Researcher: The target is the bacterial small ribosomal subunit protein bS16, and the binder is a nanobody, each numbered sequentially along its chain.
Target: MAVKIRLARHGAKGKPFYRIVVADARSPRDGKFIDRVGTYDPRKEPSEIKVDAEKAREWLRKGAQPTDQVRNLLRISGVLEEQKG
Starting nanobody: EVQLVESGGGLVQPGGSLRLSCAASGRPLSDLHTAWFRQAPGQEREFVAGIRARSGSPLYADSVRGRFTNSRDNSKNTLYLQMNSLRAEDTAVYYCAALVIRRSSGGTVVIFPFYWGQGTLVTVSS

Co-folded model of the target and the binder:
């Protein structure tokens, strides 16, 4: 069973709010998820991303696969340990 | 307090090249994590390329690796995105973004204010 870390849209129509979630890869993007590791609030000025770094690292250690978007956001921010040479 | 202005977008043929610029003000780019994002019609914004503030190390989305080169000129406080071997799927509005990293007290939660530019349109078409 593949487990992904991905963005999921939440919030009311016209009031977008996003969660960074851990979900089964077969689950709909905005459907059920196993855990939440962060949020993205585009309505804040400036826009705001929150990440629970410890929780995100633990899921990655357990083999969860971030989408390219999530992986690069966490890497550019420095939240994830970088092991590439 | 950080302002970002993109330029350099336009119409280009498949296989062609284009260079985008992002002029920043308010803070030195060397103090910011920076990135390019893009958004095609009907899609969410997606990460394209980034530069970490301190190391200056570039990061690339898998879809652009080898074709795009991300760089910055700290003396001009400007980011550049050199786009080569352009394809139709590269058509999008390209946004420059800057990240300020803060940690909340007493926890592992990291908070990232994002500043966005207005965008510059790149169209790849025959």
């Amino acid at each position: 069973m593949a487990v992904k870390i991905r963005l999921a849209r939440h919030g009311a129509k016209g009031k977008p709010f996003y969660r960074i979630v851990v979900a089964d890869a077969r689950s709909p993007r905005d459907g059920k998820f196993i855990d939440r590791v962060g949020t993205y609030d585009p309505r804040k000025e400036p826009s705001e991303i929150k990440v629970d770094a410890e929780k995100a690292r633990e899921w990655l250690r357990k083999g969860a696969q971030p989408t390219d978007q999530v992986r690069n956001l966490l890497r550019i921010s420095g939240v994830l340990e970088e092991q590439k040479g | 307090e950080v302002q970002l202005v993109e330029s350099g977008g336009g119409l280009v043929q498949p296989g062609g090249s284009l260079r985008l610029s992002c002029a920043a003000s308010g803070r030195p780019l060397s103090d910011l994590h920076t990135a390019w994002f893009r958004q095609a019609p009907g899609q969410e914004r997606e990460f394209v390329a980034g530069i970490r503030a301190r190391s200056g190390s570039p990061l690339y989305a898998d879809s652009v690796r080898g074709r795009f080169t991300n760089s910055r000129d700290n003396s001009k406080n400007t980011l550049y995105l050199q786009m080569n071997s352009l394809r139709a799927e590269d058509t999008a509005v390209y946004y420059c973004a800057a990240l300020v990293i803060r940690r909340s007290s007493g926890g592992t939660v990291v908070i990232f204010p994002f500043y966005w530019g207005q965008g510059t349109l790149v169209t790849v078409s025959s």
Structures and shifts in binding alike are computed here; none has been measured. The first mutant is G50T/R52V/T108N, with two substitutions in CDR2 and one in CDR3. How does it fare?

Modeller: It is predicted to be harmful, so the starting design stays the incumbent. Neither version has a trustworthy modelled pose, so no contact can explain the result. Chemically, G50T adds a side chain where there was none, R52V swaps a positive charge for a small greasy group, and T108N trades one polar residue for another. The three can't be separated.

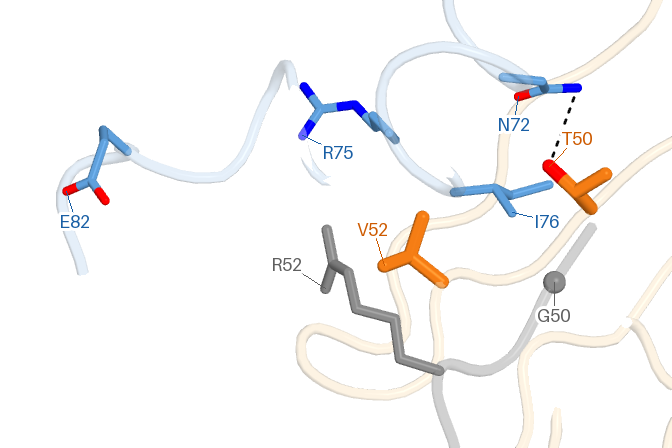
Close-up of G50T and R52V near the target's N72, R75, I76 and E82, with the old side chains in gray, the new in orange and the target's in blue. Here and below, any dashes link polar atoms that lie close in one sampled model; only those that persist from model to model count as bonds in the text.

Researcher: Next is I111T/F114M, both in CDR3. One swaps a greasy side chain for a polar one, the other an aromatic for a flexible chain.

Modeller: The predicted effect is neutral, and the incumbent stays. The pose remains uncertain, so the contacts can't say whether both substitutions are tolerated or one offsets the other.

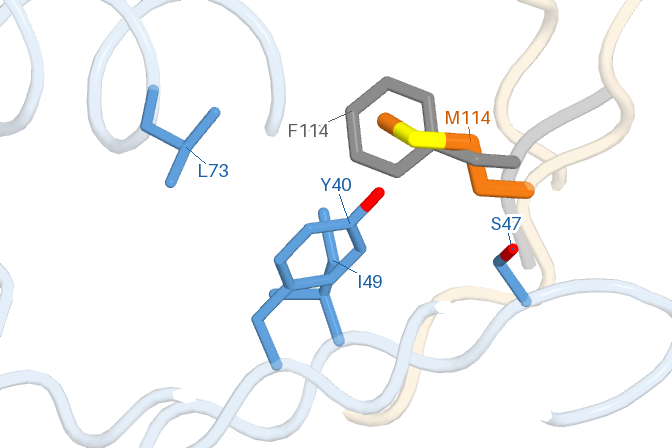
Close-up of F114M near the target's Y40, S47, I49 and L73.

Researcher: What about L59M/I111R? That is a modest change in CDR2 and a new positive charge in CDR3.

Modeller: This mutant ranks worse and is dropped. L59M keeps a greasy side chain of similar size, while I111R is the more drastic change. That makes the arginine the likelier culprit, but only by inference, as no dependable contacts are modelled.

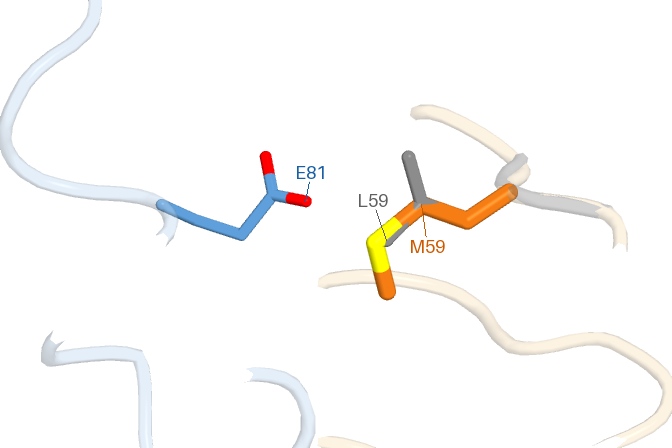
Close-up of L59M near the target's E81, with the old binder laid onto the new pose.

Researcher: Then R52F/I101N/F112G: an aromatic replaces arginine in CDR2, and CDR3 loses two greasy side chains.

Modeller: Predicted to be deleterious; the incumbent is unchanged. I101N puts a polar group where a greasy one was, and F112G removes a whole side chain. Losing that much greasy surface may be the cost, though without a reliable pose this is a guess, and R52F may contribute.

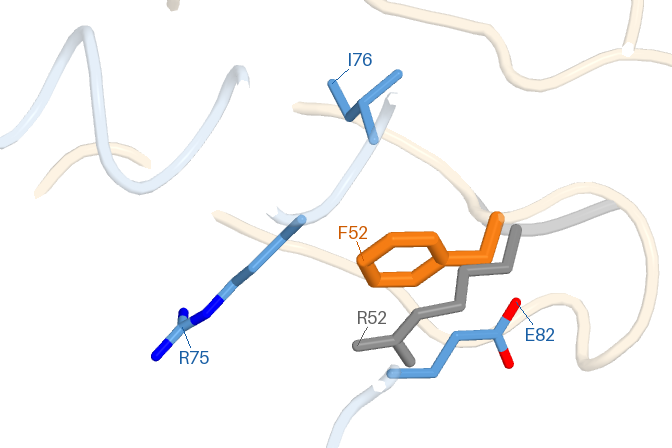
Close-up of R52F near the target's R75, I76 and E82.

Researcher: R52Y/R103D/I111Y comes next. It removes an arginine from CDR2, reverses a charge in CDR3 and puts an aromatic at 111.

Modeller: The predicted effect is negative, so none of the three is kept. R52Y and R103D together make the binder three charge units more negative, but no settled pose shows whether that matters to the target.

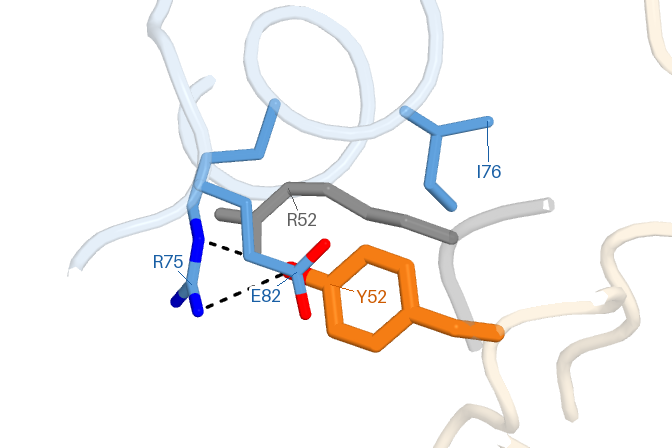
Close-up of R52Y near the target's R75, I76 and E82.

Researcher: And G50S/I111E, a small polar side chain in CDR2 with an acid in CDR3?

Modeller: It ranks worse than the incumbent, which stays. I111E turns a greasy residue into a negatively charged one, the larger chemical change of the two. Again, the contacts are too uncertain to assign blame.

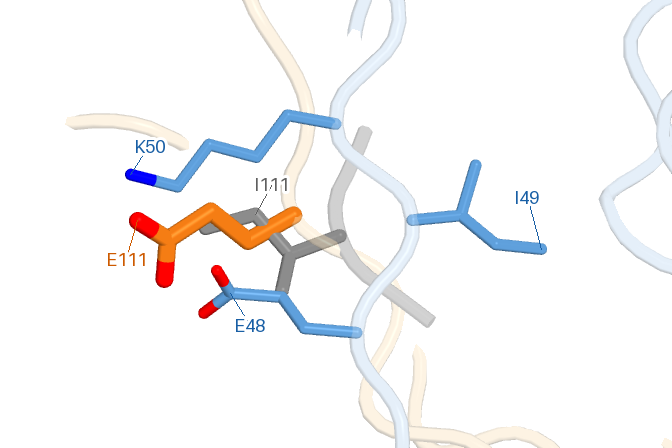
Close-up of I111E near the target's E48, I49 and K50.

Researcher: R52L/L59D/Y115V changes two CDR2 positions and trims an aromatic near the end of CDR3.

Modeller: That is predicted to be harmful, and the incumbent holds. The mutant loses a positive charge, gains a negative one and gives up an aromatic ring. Any of these could hurt, and the modelling offers no firm interface to choose between them.

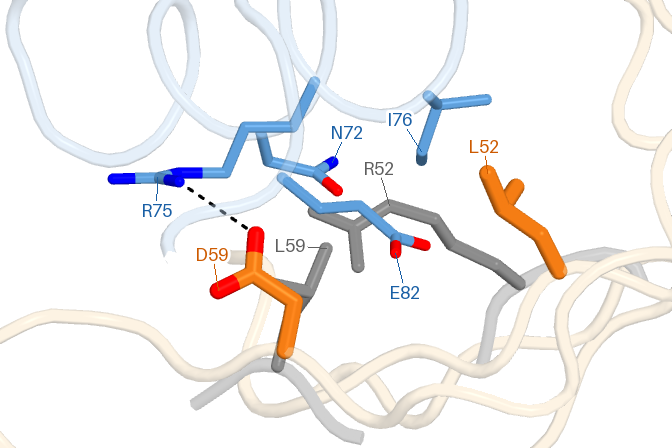
Close-up of R52L and L59D near the target's N72, R75, I76 and E82.

Researcher: Now I51L/V110Y: a near-equivalent swap in CDR2 and a much bulkier side chain in CDR3.

Modeller: Predicted to be harmless, but no gain, so it isn't carried forward. I51L barely alters size or greasiness. V110Y is a bigger step, and why it costs nothing can't be read from so uncertain a pose.

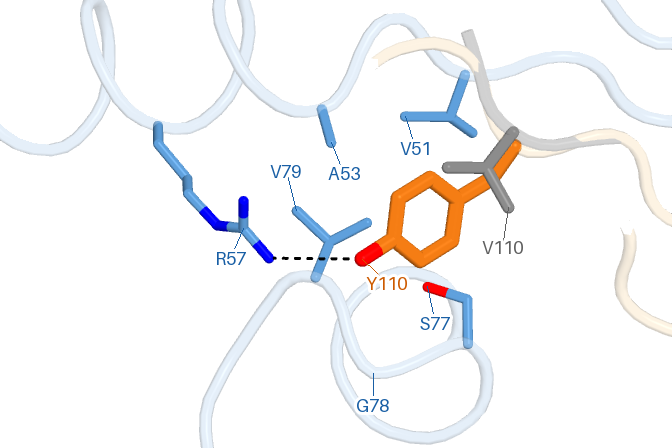
Close-up of V110Y near the target's V51, A53, R57, S77, G78 and V79.

Researcher: R52L/P113A returns to leucine at 52 and replaces the rigid CDR3 proline with alanine.

Modeller: The mutant ranks level with the incumbent, which remains. Leucine at 52 also appeared in the harmful R52L/L59D/Y115V, so that loss may owe more to its other substitutions. With no confident contacts, that is only an inference.

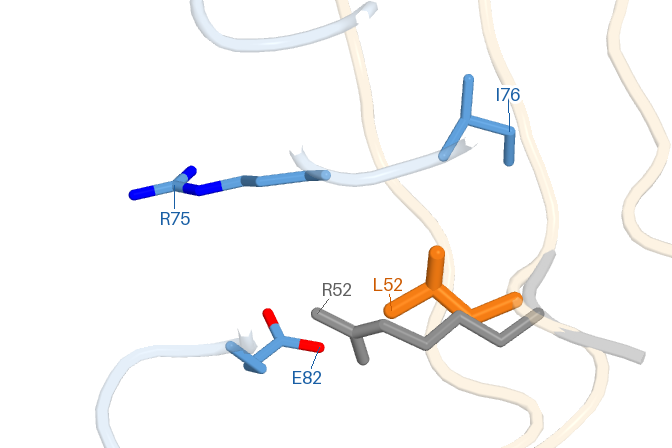
Close-up of R52L near the target's R75, I76 and E82.

Researcher: F112I/F114M replaces two CDR3 phenylalanines with slimmer greasy side chains.

Modeller: It is predicted to be strongly beneficial and becomes the new incumbent. A confident pose now appears, with the binder's I112 and M114 both packing against the target's P46. Slimmer side chains may let CDR3 sit closer. F114M was neutral alongside I111T, which points towards F112I, but neither substitution has been tested alone.

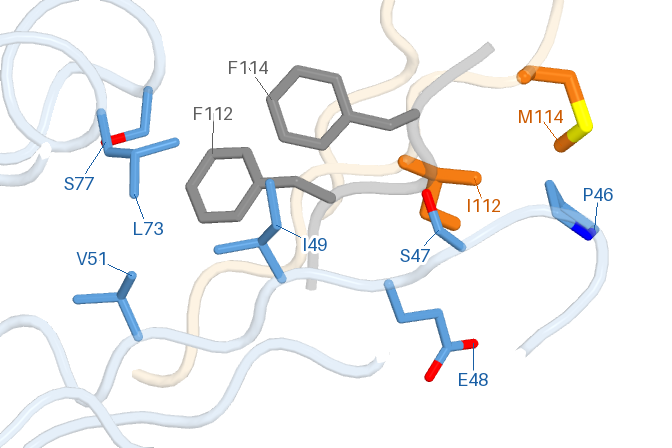
Close-up of F112I and F114M near the target's P46, S47, E48, I49, V51, L73 and S77.

Researcher: On that background, S57L/P113Y adds a greasy side chain in CDR2 and an aromatic in CDR3.

Modeller: The predicted effect is positive, and both substitutions are carried forward. The old P113 only grazes the target's P46 and S47, whereas Y113 packs against P46 and E48. L57, like S57 before it, has no steady contact. The larger aromatic surface at 113 is the likelier source of the gain, but the whole pose shifts, so the credit stays shared.

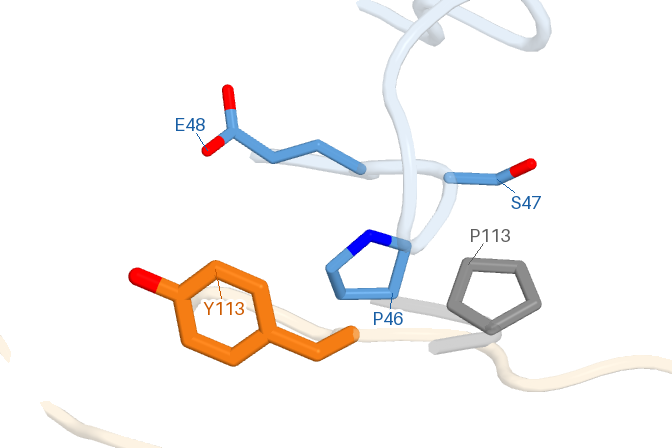
Close-up of P113Y near the target's P46, S47 and E48, with the old binder laid onto the new pose.

Researcher: I51F/R103D puts an aromatic in CDR2 and an acid in CDR3. What happens?

Modeller: Neutral, by prediction, so the incumbent stays. The binder's R103 sits near the target's R57, an unfavorable pairing of like charges, and D103 removes it without making a steady contact of its own. F51 touches the target's I76 as lightly as I51 did. Meanwhile the binder's H33 loses its packing on I76, which may offset the relief.

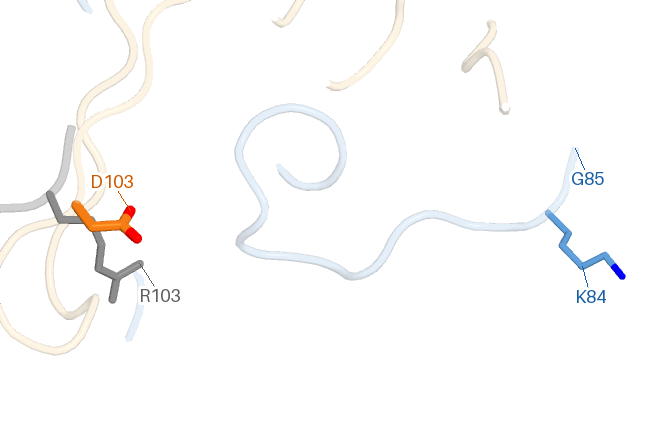
Close-up of R103D near the target's K84 and G85.

Researcher: Y113D/M114F alters two neighbors in CDR3, trading an aromatic for an acid and methionine for phenylalanine.

Modeller: This one ranks worse, and the incumbent is kept. The binder's Y113 packs on the target's P46 and E48; D113 still reaches P46 but sets its negative charge near that of E48. Repulsion there is a plausible cause. F114 keeps the backbone hydrogen bond with S47 and the packing on I49, so its contacts show no clear fault, though it can't be cleared.

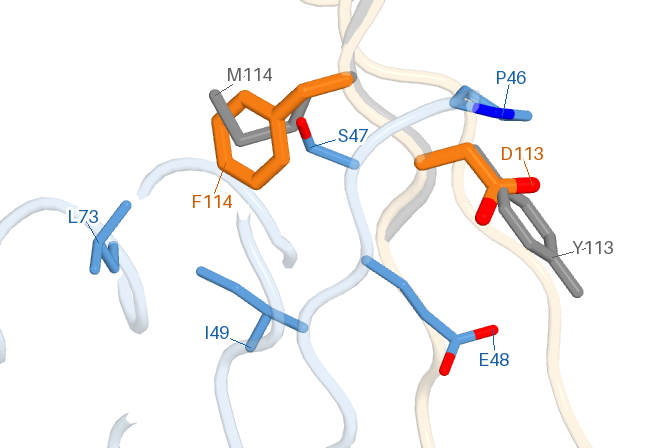
Close-up of Y113D and M114F near the target's P46, S47, E48, I49 and L73.

Researcher: V110I/I112T adds a little bulk at one CDR3 position and swaps a greasy side chain for a polar one at another.

Modeller: Predicted to be severely deleterious; the incumbent stands. I110 keeps V110's backbone hydrogen bond with the target's V51 and its packing on V79, and adds packing on A53. T112 keeps the backbone hydrogen bond with I49 but loses I112's packing on I49 and S77. Losing that greasy contact is the likelier reason, though the two were changed together.

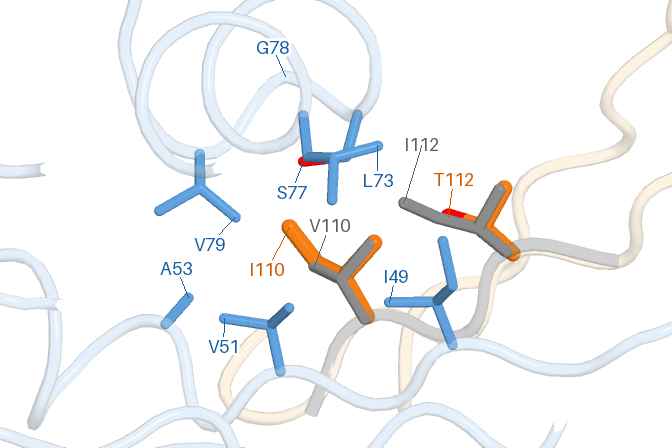
Close-up of V110I and I112T near the target's I49, V51, A53, L73, S77, G78 and V79.

Researcher: R103Y/Y113F, also in CDR3, removes a charge at 103 and only a hydroxyl at 113.

Modeller: The mutant is predicted to be harmful and goes no further. Y103 leaves behind the like-charge pairing with the target's R57 and just brushes S77. F113 packs on P46 and E48 as Y113 did. The listed contacts therefore don't explain the loss; the missing hydroxyl may matter, but that is unproven.

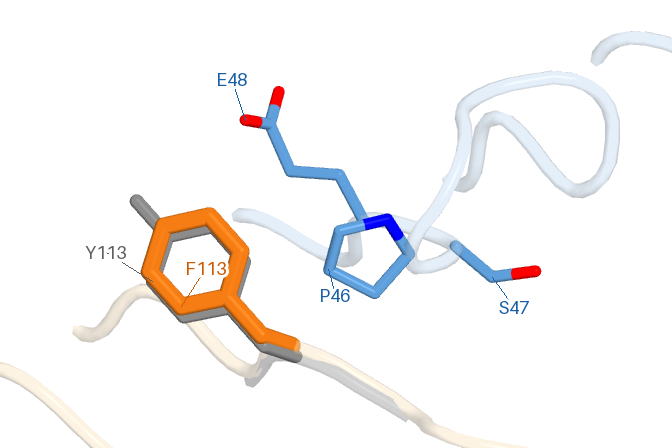
Close-up of Y113F near the target's P46, S47 and E48.

Researcher: T34M/T108R/I111T spans CDR1 and CDR3, with a greasy chain at 34, a positive charge at 108 and a polar residue at 111.

Modeller: It ranks better and replaces the incumbent, carrying all three substitutions. T108 makes only a backbone hydrogen bond with the target's A53. R108 keeps it and adds salt bridges to D52 and E54, so opposite charges probably drive the gain. M34 touches I76 as faintly as T34 did, and T111 packs on E48 and K50 just as I111 did. The binder's E44 loses its salt bridge with R29, evidently a bearable cost.

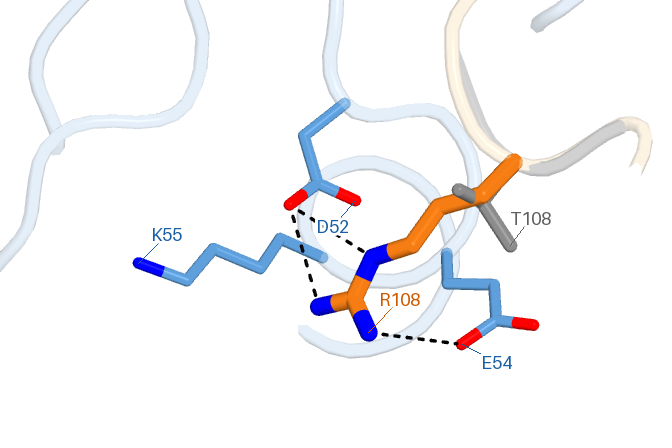
Close-up of T108R near the target's D52, E54 and K55.

Researcher: Which design ends up best overall?

Modeller: This last mutant. It is predicted to be far better than the starting nanobody and has a confident modelled interface, though whether it truly binds is unknown.
Final nanobody: EVQLVESGGGLVQPGGSLRLSCAASGRPLSDLHMAWFRQAPGQEREFVAGIRARSGLPLYADSVRGRFTNSRDNSKNTLYLQMNSLRAEDTAVYYCAALVIRRSSGGRVVTIYMYWGQGTLVTVSS

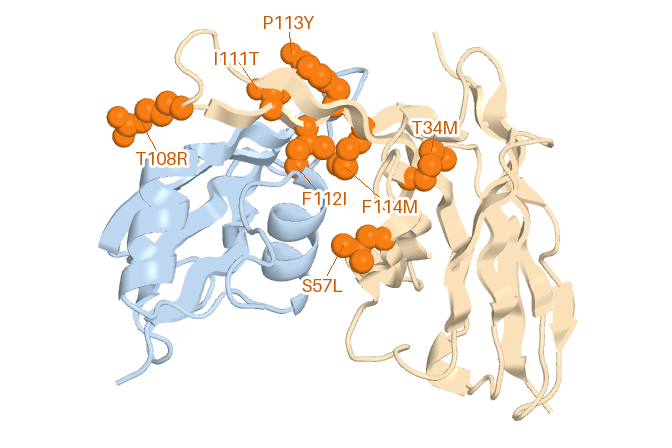
The whole final complex, with the target in pale blue, the binder in pale orange and the side chains that differ from the start as orange spheres.

Researcher: What does this target want from a binder?

Modeller: The predictions favor a CDR3 that runs along the target's stretch from P46 to E54. Binder residues 108, 110, 112 and 114 make backbone hydrogen bonds there, and their side chains add the rest.

Position 112 seems to want a mid-sized greasy side chain: isoleucine came with the largest gain, while glycine and threonine each sat in losing mutants. Position 114 accepts methionine, which packs on Y40, S47 and I49. At 113, tyrosine is favored over aspartate, which faces E48, and apparently over phenylalanine. At 108, arginine suits the acidic D52 and E54; asparagine appeared only in a losing mutant. Threonine is tolerated at 111, whereas arginine, glutamate and tyrosine all came in losing company.

In CDR2, R52 hydrogen-bonds to the backbone of R75 and packs on I76, and no replacement improved on it. L59 packs on R75 and I76, and both mutants that changed it ranked worse. The predictions advise against acids facing E48 and against polar replacements at 112. Most substitutions were tested in groups, so these preferences are leads, not settled rules.